# Nanobody changes against a YCII-related protein

The target was a YCII-related domain-containing protein from a Candidatus Bathyarchaeota archaeon.

Target sequence: MKFDEFTVSFLLARPDAPKLREAEGNRLQDAHLRYLSKLHDEGNLLAPGPVIGPRTHPLRGFCIFRVPPDEAKKLMEDDPMFKAGRHIHEHHPWMVPTGVISFPKSHLPVSTSEVSD

Starting nanobody, numbered sequentially along the chain: QVQLVESGGGSVQAGGSLRLSCAASGYTSSIIVMAWFRQAPGKGDERVAVIYKKSGGTNYADSVKGRFTISQDNAKNTVYLQMNSLKPEDTALYYCASLLPKNLFGSDMNWGQGTQVTVSS

Here is the predicted structure of the unmutated complex.
Amino acid sequence: MKFDEFTVSFLLARPDAPKLREAEGNRLQDAHLRYLSKLHDEGNLLAPGPVIGPRTHPLRGFCIFRVPPDEAKKLMEDDPMFKAGRHIHEHHPWMVPTGVISFPKSHLPVSTSEVSD
Amino acid sequence: QVQLVESGGGSVQAGGSLRLSCAASGYTSSIIVMAWFRQAPGKGDERVAVIYKKSGGTNYADSVKGRFTISQDNAKNTVYLQMNSLKPEDTALYYCASLLPKNLFGSDMNWGQGTQVTVSS
């Protein structure tokens, strides 16, 4: 059995993150979306997505990267959400039997207004 | 700018039924997903039911499958949780959540404050 190697990265909310005014939160979210779209266009980020989880658990989303965990960590340290102290990240090697999953390139949204419609 | 208000909680005997409502107000046209969660005393939260607003697709926790039904009334910006065949272990604070575009890729959802459901044996 052959395996493909990826990185799975969990985006965790920080319990001590300060509340933001709505306008600041929206700008930060837009910057976050643009950054993830850039990583996807470069071929580094294969799949990002939100997690619909309970309010008492910090997991908010996860990403699948083509690059190893150390490189994914470096890329995600430039994420505006991380820089603003909103997230903690965990990066783990993820092995998948070859042929079980594929990651076609697609357009990711670059703003919250693009996702609204 | 989405506010969520739950209602319909209360006390009921085992085997009974309740219908919960989650009314959304504010910028509701952007809501992508609505979900019901519950928190029992001394336990972690459980995702109970999810509805995808555009497709109408639904998902349920195994513990409630076949007994609970999530539905939506888009004209009223309200989702419902019909709870049948209630058991004492369904006793919990039930709260709803909404996912908006601003919540994608690791941001917090909007949560309501919840409505208490108590099921006595």

All structures and binding outcomes described here were computed, not measured.

## CDR3 and nearby CDR1

The first mutant combined A35→F in CDR1 with G106→K in CDR3. A35 had only grazed target I52, while the backbone of G106 hydrogen-bonded to target H87. The pair came out behind the starting design in the prediction. No reliable pose emerged, so the new contacts were unknown; either larger side chain might have crowded the interface.

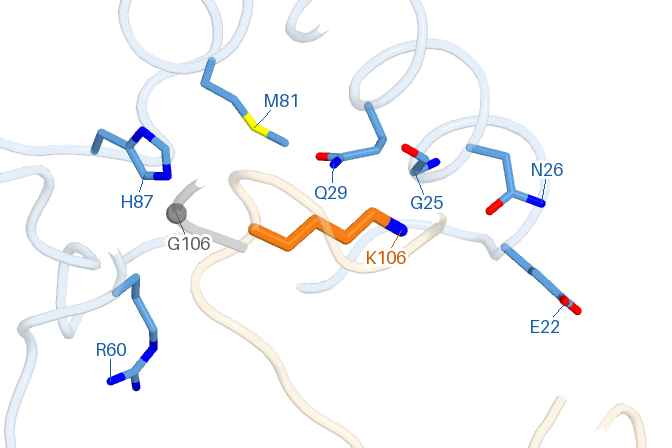
G106→K laid onto the earlier pose near target Q29, R60 and H87, with the old side chain gray, the new one orange and target residues blue. In every panel, a dashed line is a polar contact in that particular model; the discussion ignores those that don't recur across predictions.

Next came G106→S with S107→G, replacing the glycine bonded to target H87 and a serine hydrogen-bonded to target Q29. This mutant was superior by the score and became the best design so far. S106 kept the backbone bond to H87, while G107 only brushed target P50, V51 and R60. Binder D108 gained a salt bridge to target R86 and binder I32 met target V115, although binder F105 lost its backbone bond to target H32. Shifting the flexible glycine along the loop may have let CDR3 settle more favorably.

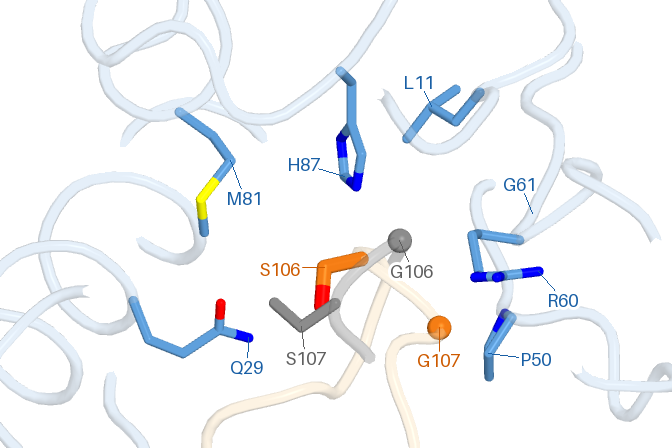
G106→S and S107→G among target Q29, P50, R60 and H87.

N103→R replaced a CDR3 asparagine that had scarcely reached target Q29. The change was predicted to be harmful. Without a dependable pose, contacts could not explain the result, though the asparagine might have mattered to the loop's shape.

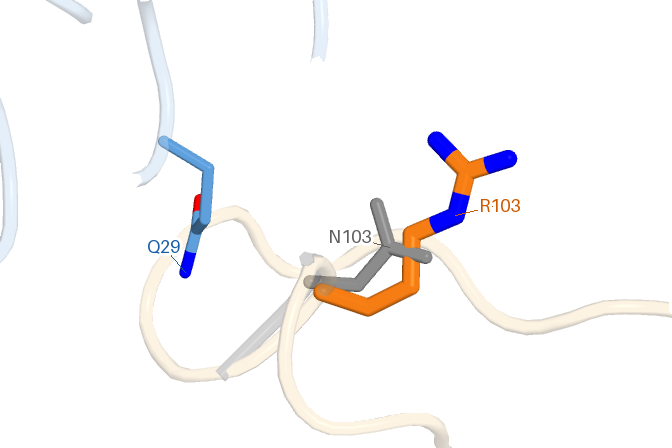
N103→R beside target Q29.

K102→A shortened a CDR3 lysine that had rested against target Q29 and hydrogen-bonded to it through the backbone. The mutant came out ahead in the prediction and was carried forward. A102 still lay against Q29, without the bond, and binder D108 gained a hydrogen bond to target H87. Binder P101 lost its own bond to Q29, and some packing on target G49 and P50 disappeared. The long, charged side chain was apparently dispensable, and alanine may have supplied enough contact with less flexibility to restrain.

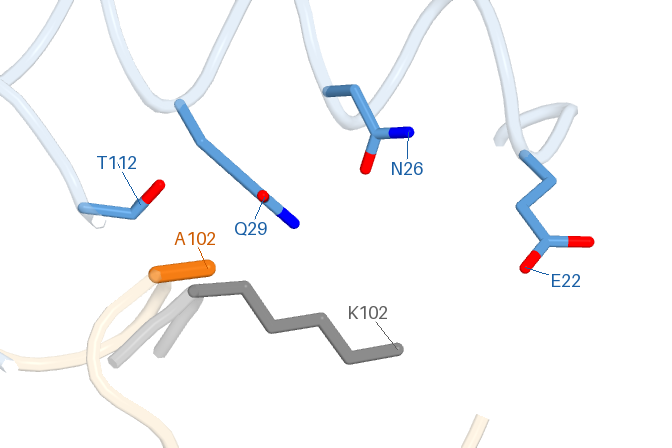
K102→A near target E22, N26, Q29 and T112.

L99→K and S106→N were made together in CDR3. L99 had lain against target P50, and S106 at this stage only skimmed target L11, H32, R60, G61 and H87. By the score, the pair was far inferior. K99 contacted target I52, while N106 bonded to target Q29 and touched M81; binder I32, R47 and A102 all lost packing. Placing a charge on a nonpolar patch was a plausible cost, but its effect could not be separated from the asparagine's.

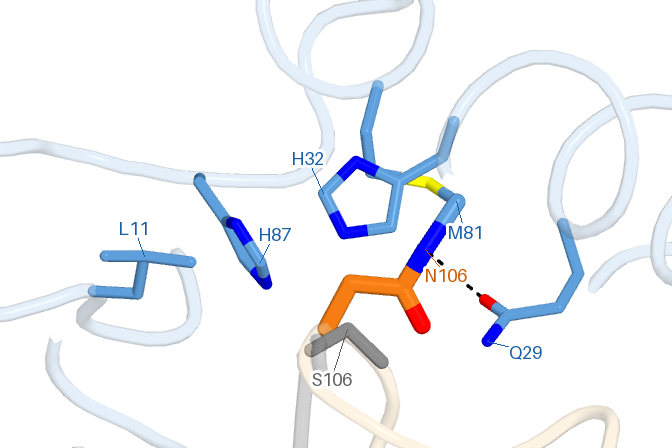
S106→N among target L11, Q29, H32, M81 and H87.

## The aromatic contact, CDR2 and the sides of CDR3

F105→Y added a hydroxyl to the CDR3 ring that sat against target L33, L36, P48 and P109. It was predicted to be helpful and joined the best design so far. Y105 retained L33, L36 and P48 and traded P109 for target H32. Binder D108 regained a salt bridge to target R60, while binder G112 lost a backbone bond to target R55. Tyrosine probably suited a hydrophobic site with a polar histidine at its edge, although no hydrogen bond from the hydroxyl was seen.

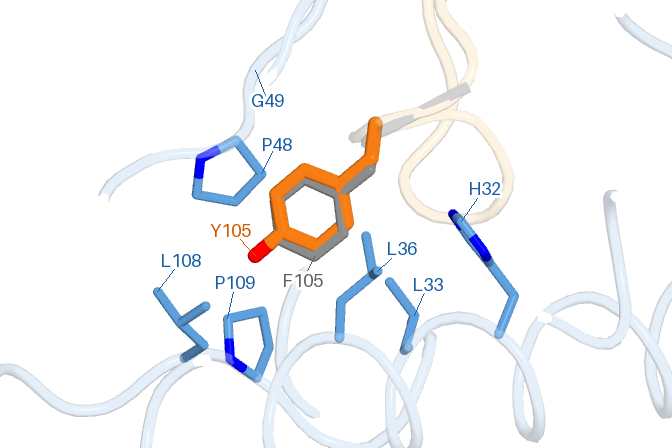
F105→Y among target H32, L33, L36, P48 and P109.

G57→S changed a CDR2 glycine with no stable target contact. It was predicted to be harmless but offered no clear gain, so glycine stayed. The serine did not engage the target either, which likely explained the indifference.

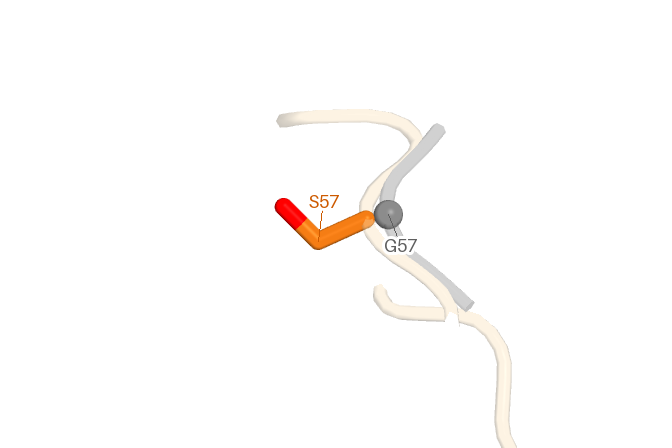
G57→S, with no target residue close enough to draw.

P101→K was paired with the reversion Y105→F. In CDR3, P101 had rested on target T112 and V115, and Y105 on target H32, L33, L36 and P48. The mutant came out far behind in the prediction. K101 lay against target V115 and S116, F105 swapped H32 for P109, and the salt bridge from binder D108 to target R60 disappeared. Undoing the favorable tyrosine probably contributed, and losing the rigid proline may have added to the cost.

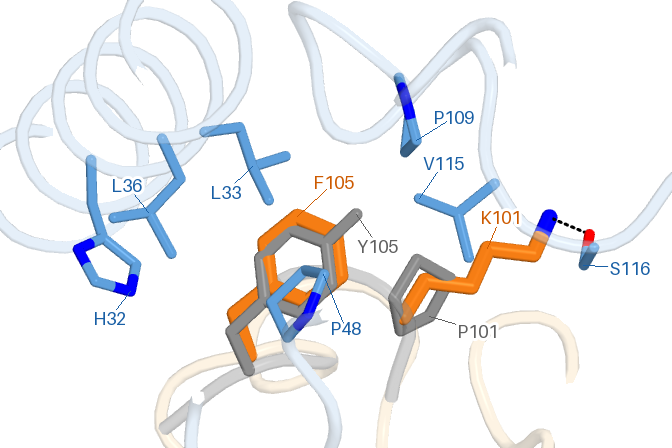
Y105→F and P101→K near target H32, L33, L36, V115 and S116.

Another mutant joined V33→I in CDR1 to D108→I in CDR3. V33 had made only slight contact with target I52, whereas D108 formed salt bridges with target R60 and R86 and a hydrogen bond with H87. The combination was inferior by the score. I33 made fuller contact with I52, but I108 hardly reached the arginines. Because isoleucine can neither pair with a positive charge nor accept a side-chain hydrogen bond, the loss at 108 probably outweighed any packing gain.

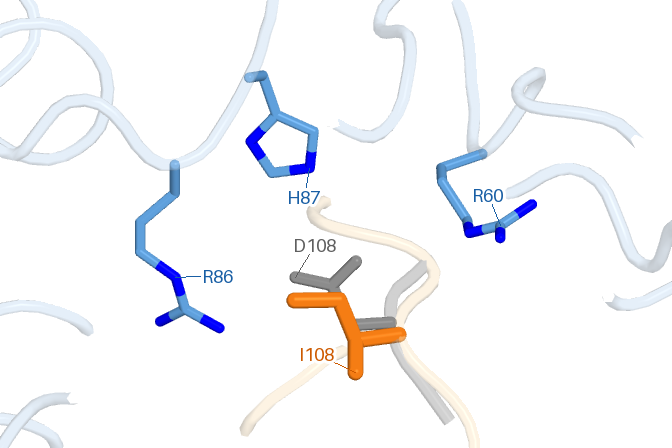
D108→I beside target R60, R86 and H87.

L99→V and P101→V altered the CDR3 contacts with target P50 and with target T112 and V115, respectively. Together they were predicted to be very harmful. V99 still met P50, but V101 kept only V115. Binder L104 moved from target V115 to P50, and binder D108 lost its bridge to target R60. Hydrophobic character alone was apparently insufficient, perhaps because the branched valines reshaped the loop.

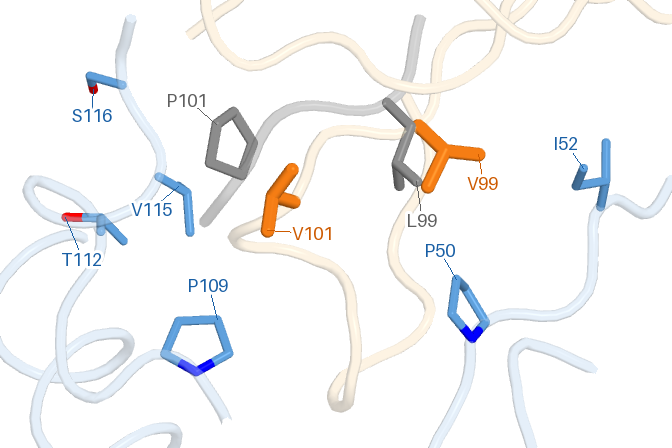
P101→V and L99→V near target P50, I52, T112 and V115.

N103→I replaced an asparagine that by then had no lasting target contact. The prediction put this mutant far behind. I103 merely grazed target Q29, while binder P101 lost target T112 and binder L104 lost target V115. With both arginine and isoleucine disfavored, N103 seemed to act indirectly, possibly by supporting a turn that positioned its neighbors.

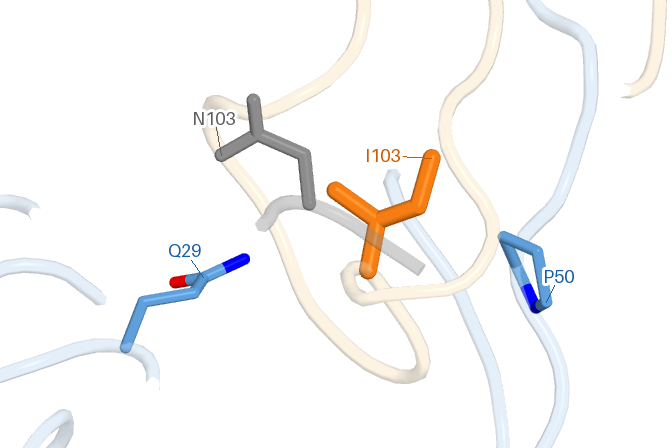
N103→I near target Q29 and P50.

P101→L came with S106→F. The proline had contacted target T112 and V115, and the serine lightly touched target L11, R60 and H87. This mutant was inferior by the score. L101 retained only V115, while F106 spread across target L11, L12, A13, R60 and H87. Binder D108 lost its links to target R86 and H87, and binder L104 left target V115. The ring may have gained its contacts at the aspartate's expense, though the proline's removal could also have been responsible.

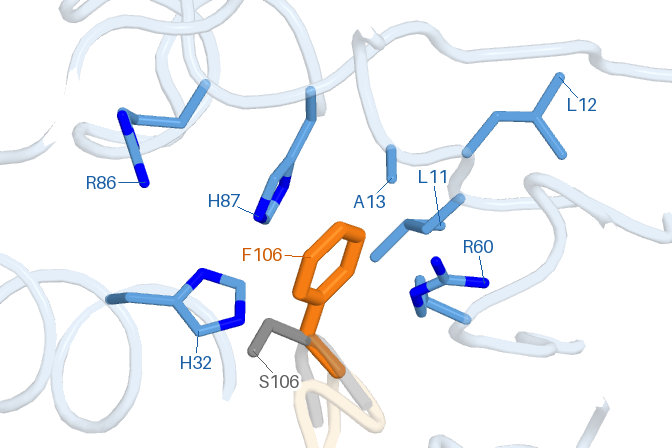
S106→F among target L11, L12, A13, R60, R86 and H87.

## CDR1, CDR2 and the framework side

T28→I in CDR1 and K53→T in CDR2 changed residues that had no persistent contact with the target. The pair came out ahead in the prediction and became the best design so far. Neither new residue engaged the target, but binder K54 gained hydrogen bonds to the backbone of target V115 and S116. Removing the adjacent positive charge may have helped K54 approach, although neither change was tested alone.

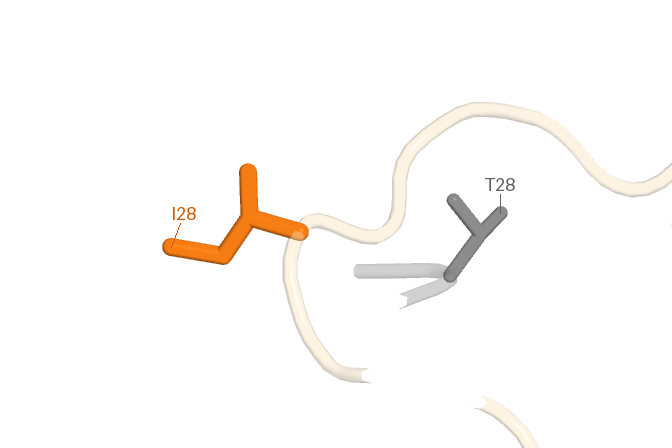
T28→I with the old binder laid onto the new pose and no target residue close enough to draw.

M109→F replaced a CDR3 methionine lying against target I52. The score was about level, and methionine was kept. F109 also met I52, as did binder V50 and Y52, while binder K54 lost its bond to target V115. The site seemed to accept either a flexible or an aromatic hydrophobic side chain.

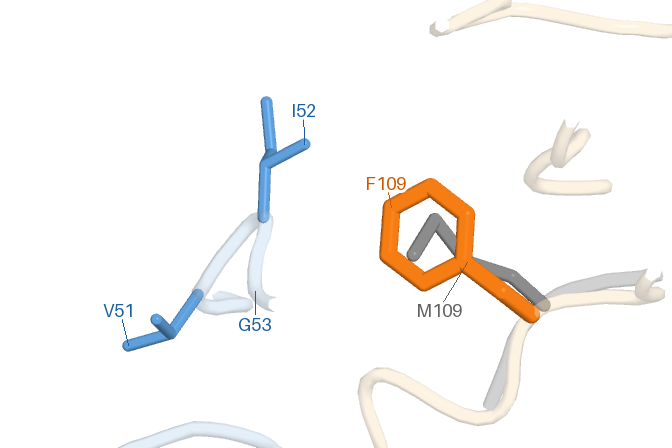
M109→F beside target V51, I52 and G53.

## CDR3 along the target's helices and H87

S106→G restored the original glycine at a position whose backbone was hydrogen-bonded to target H87. The reversion was predicted to be harmful. That bond survived, and binder P101 and L104 gained backbone bonds to target Q29. However, P101 lost its packing on target S116, binder A102 on Q29, and binder Y105 on target H32. This single change showed that serine was favored here, perhaps because consecutive glycines left the loop too flexible.

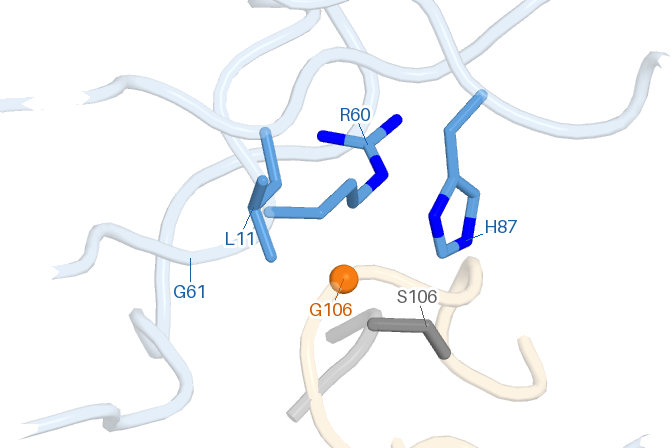
S106→G near target L11, R60, G61 and H87.

P101→K and A102→P shifted the proline along CDR3. P101 had nestled against target T112, V115 and S116, and A102 against target Q29. The mutant was far inferior by the score. K101 formed a salt bridge with target D117, but P102 only skimmed target Q29 and L33. Binder I32 lost target V115, and binder K54 lost its bonds to V115 and S116. The new charge pair apparently could not make up for the disturbed fit along this helix.

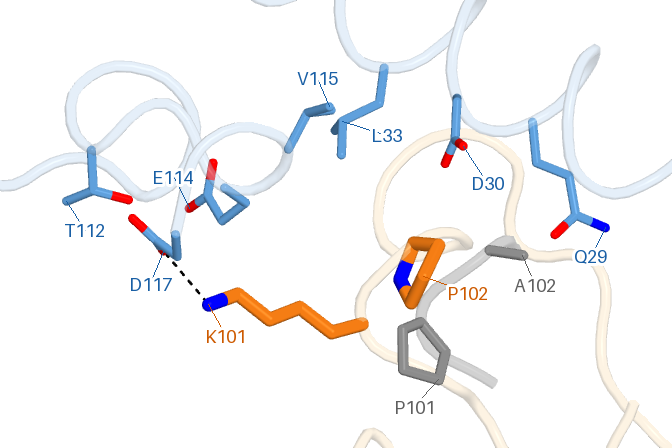
P101→K and A102→P near target Q29, L33, T112, V115 and D117.

## The whole interface

The best design overall carried T28→I, K53→T, K102→A, F105→Y, G106→S and S107→G. It came out far ahead of the start in the prediction, with a confidently modelled interface.

Final sequence: QVQLVESGGGSVQAGGSLRLSCAASGYISSIIVMAWFRQAPGKGDERVAVIYTKSGGTNYADSVKGRFTISQDNAKNTVYLQMNSLKPEDTALYYCASLLPANLYSGDMNWGQGTQVTVSS

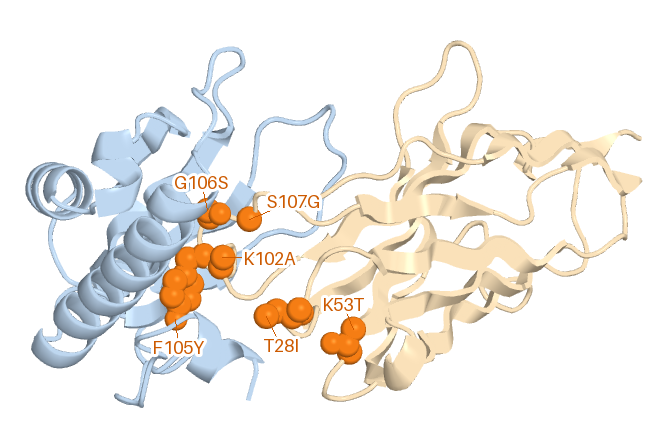
The final complex, with the target pale blue, the binder pale orange and side chains that differ from the start as orange spheres.

The predictions favored a CDR3 with tyrosine at 105 against target H32, L33, L36 and P48, and aspartate at 108 facing target R86 and H87, with R60 nearby. Alanine was preferred to lysine at 102 beside target Q29. Serine at 106, followed by glycine, suited the backbone contact with H87.

Around target P50 and I52, the favored surface was largely hydrophobic: binder L99, V33, F37 and methionine or phenylalanine at 109. Framework D45, R47 and W111 extended the interface along target I52 to T56, though they were never varied. Near target V115, binder I32, P101 and L104 supplied packing, while binder K54 bonded to the backbone of target V115 to D117.

The predictions argued against replacing binder N103 with a large residue, despite its lack of contacts. Mutants that replaced L99, P101 or D108, or enlarged 106 beyond serine, also fell behind, though each carried a second change. Extra contacts were generally not favored when they came at the cost of the packing and polar bonds already in place.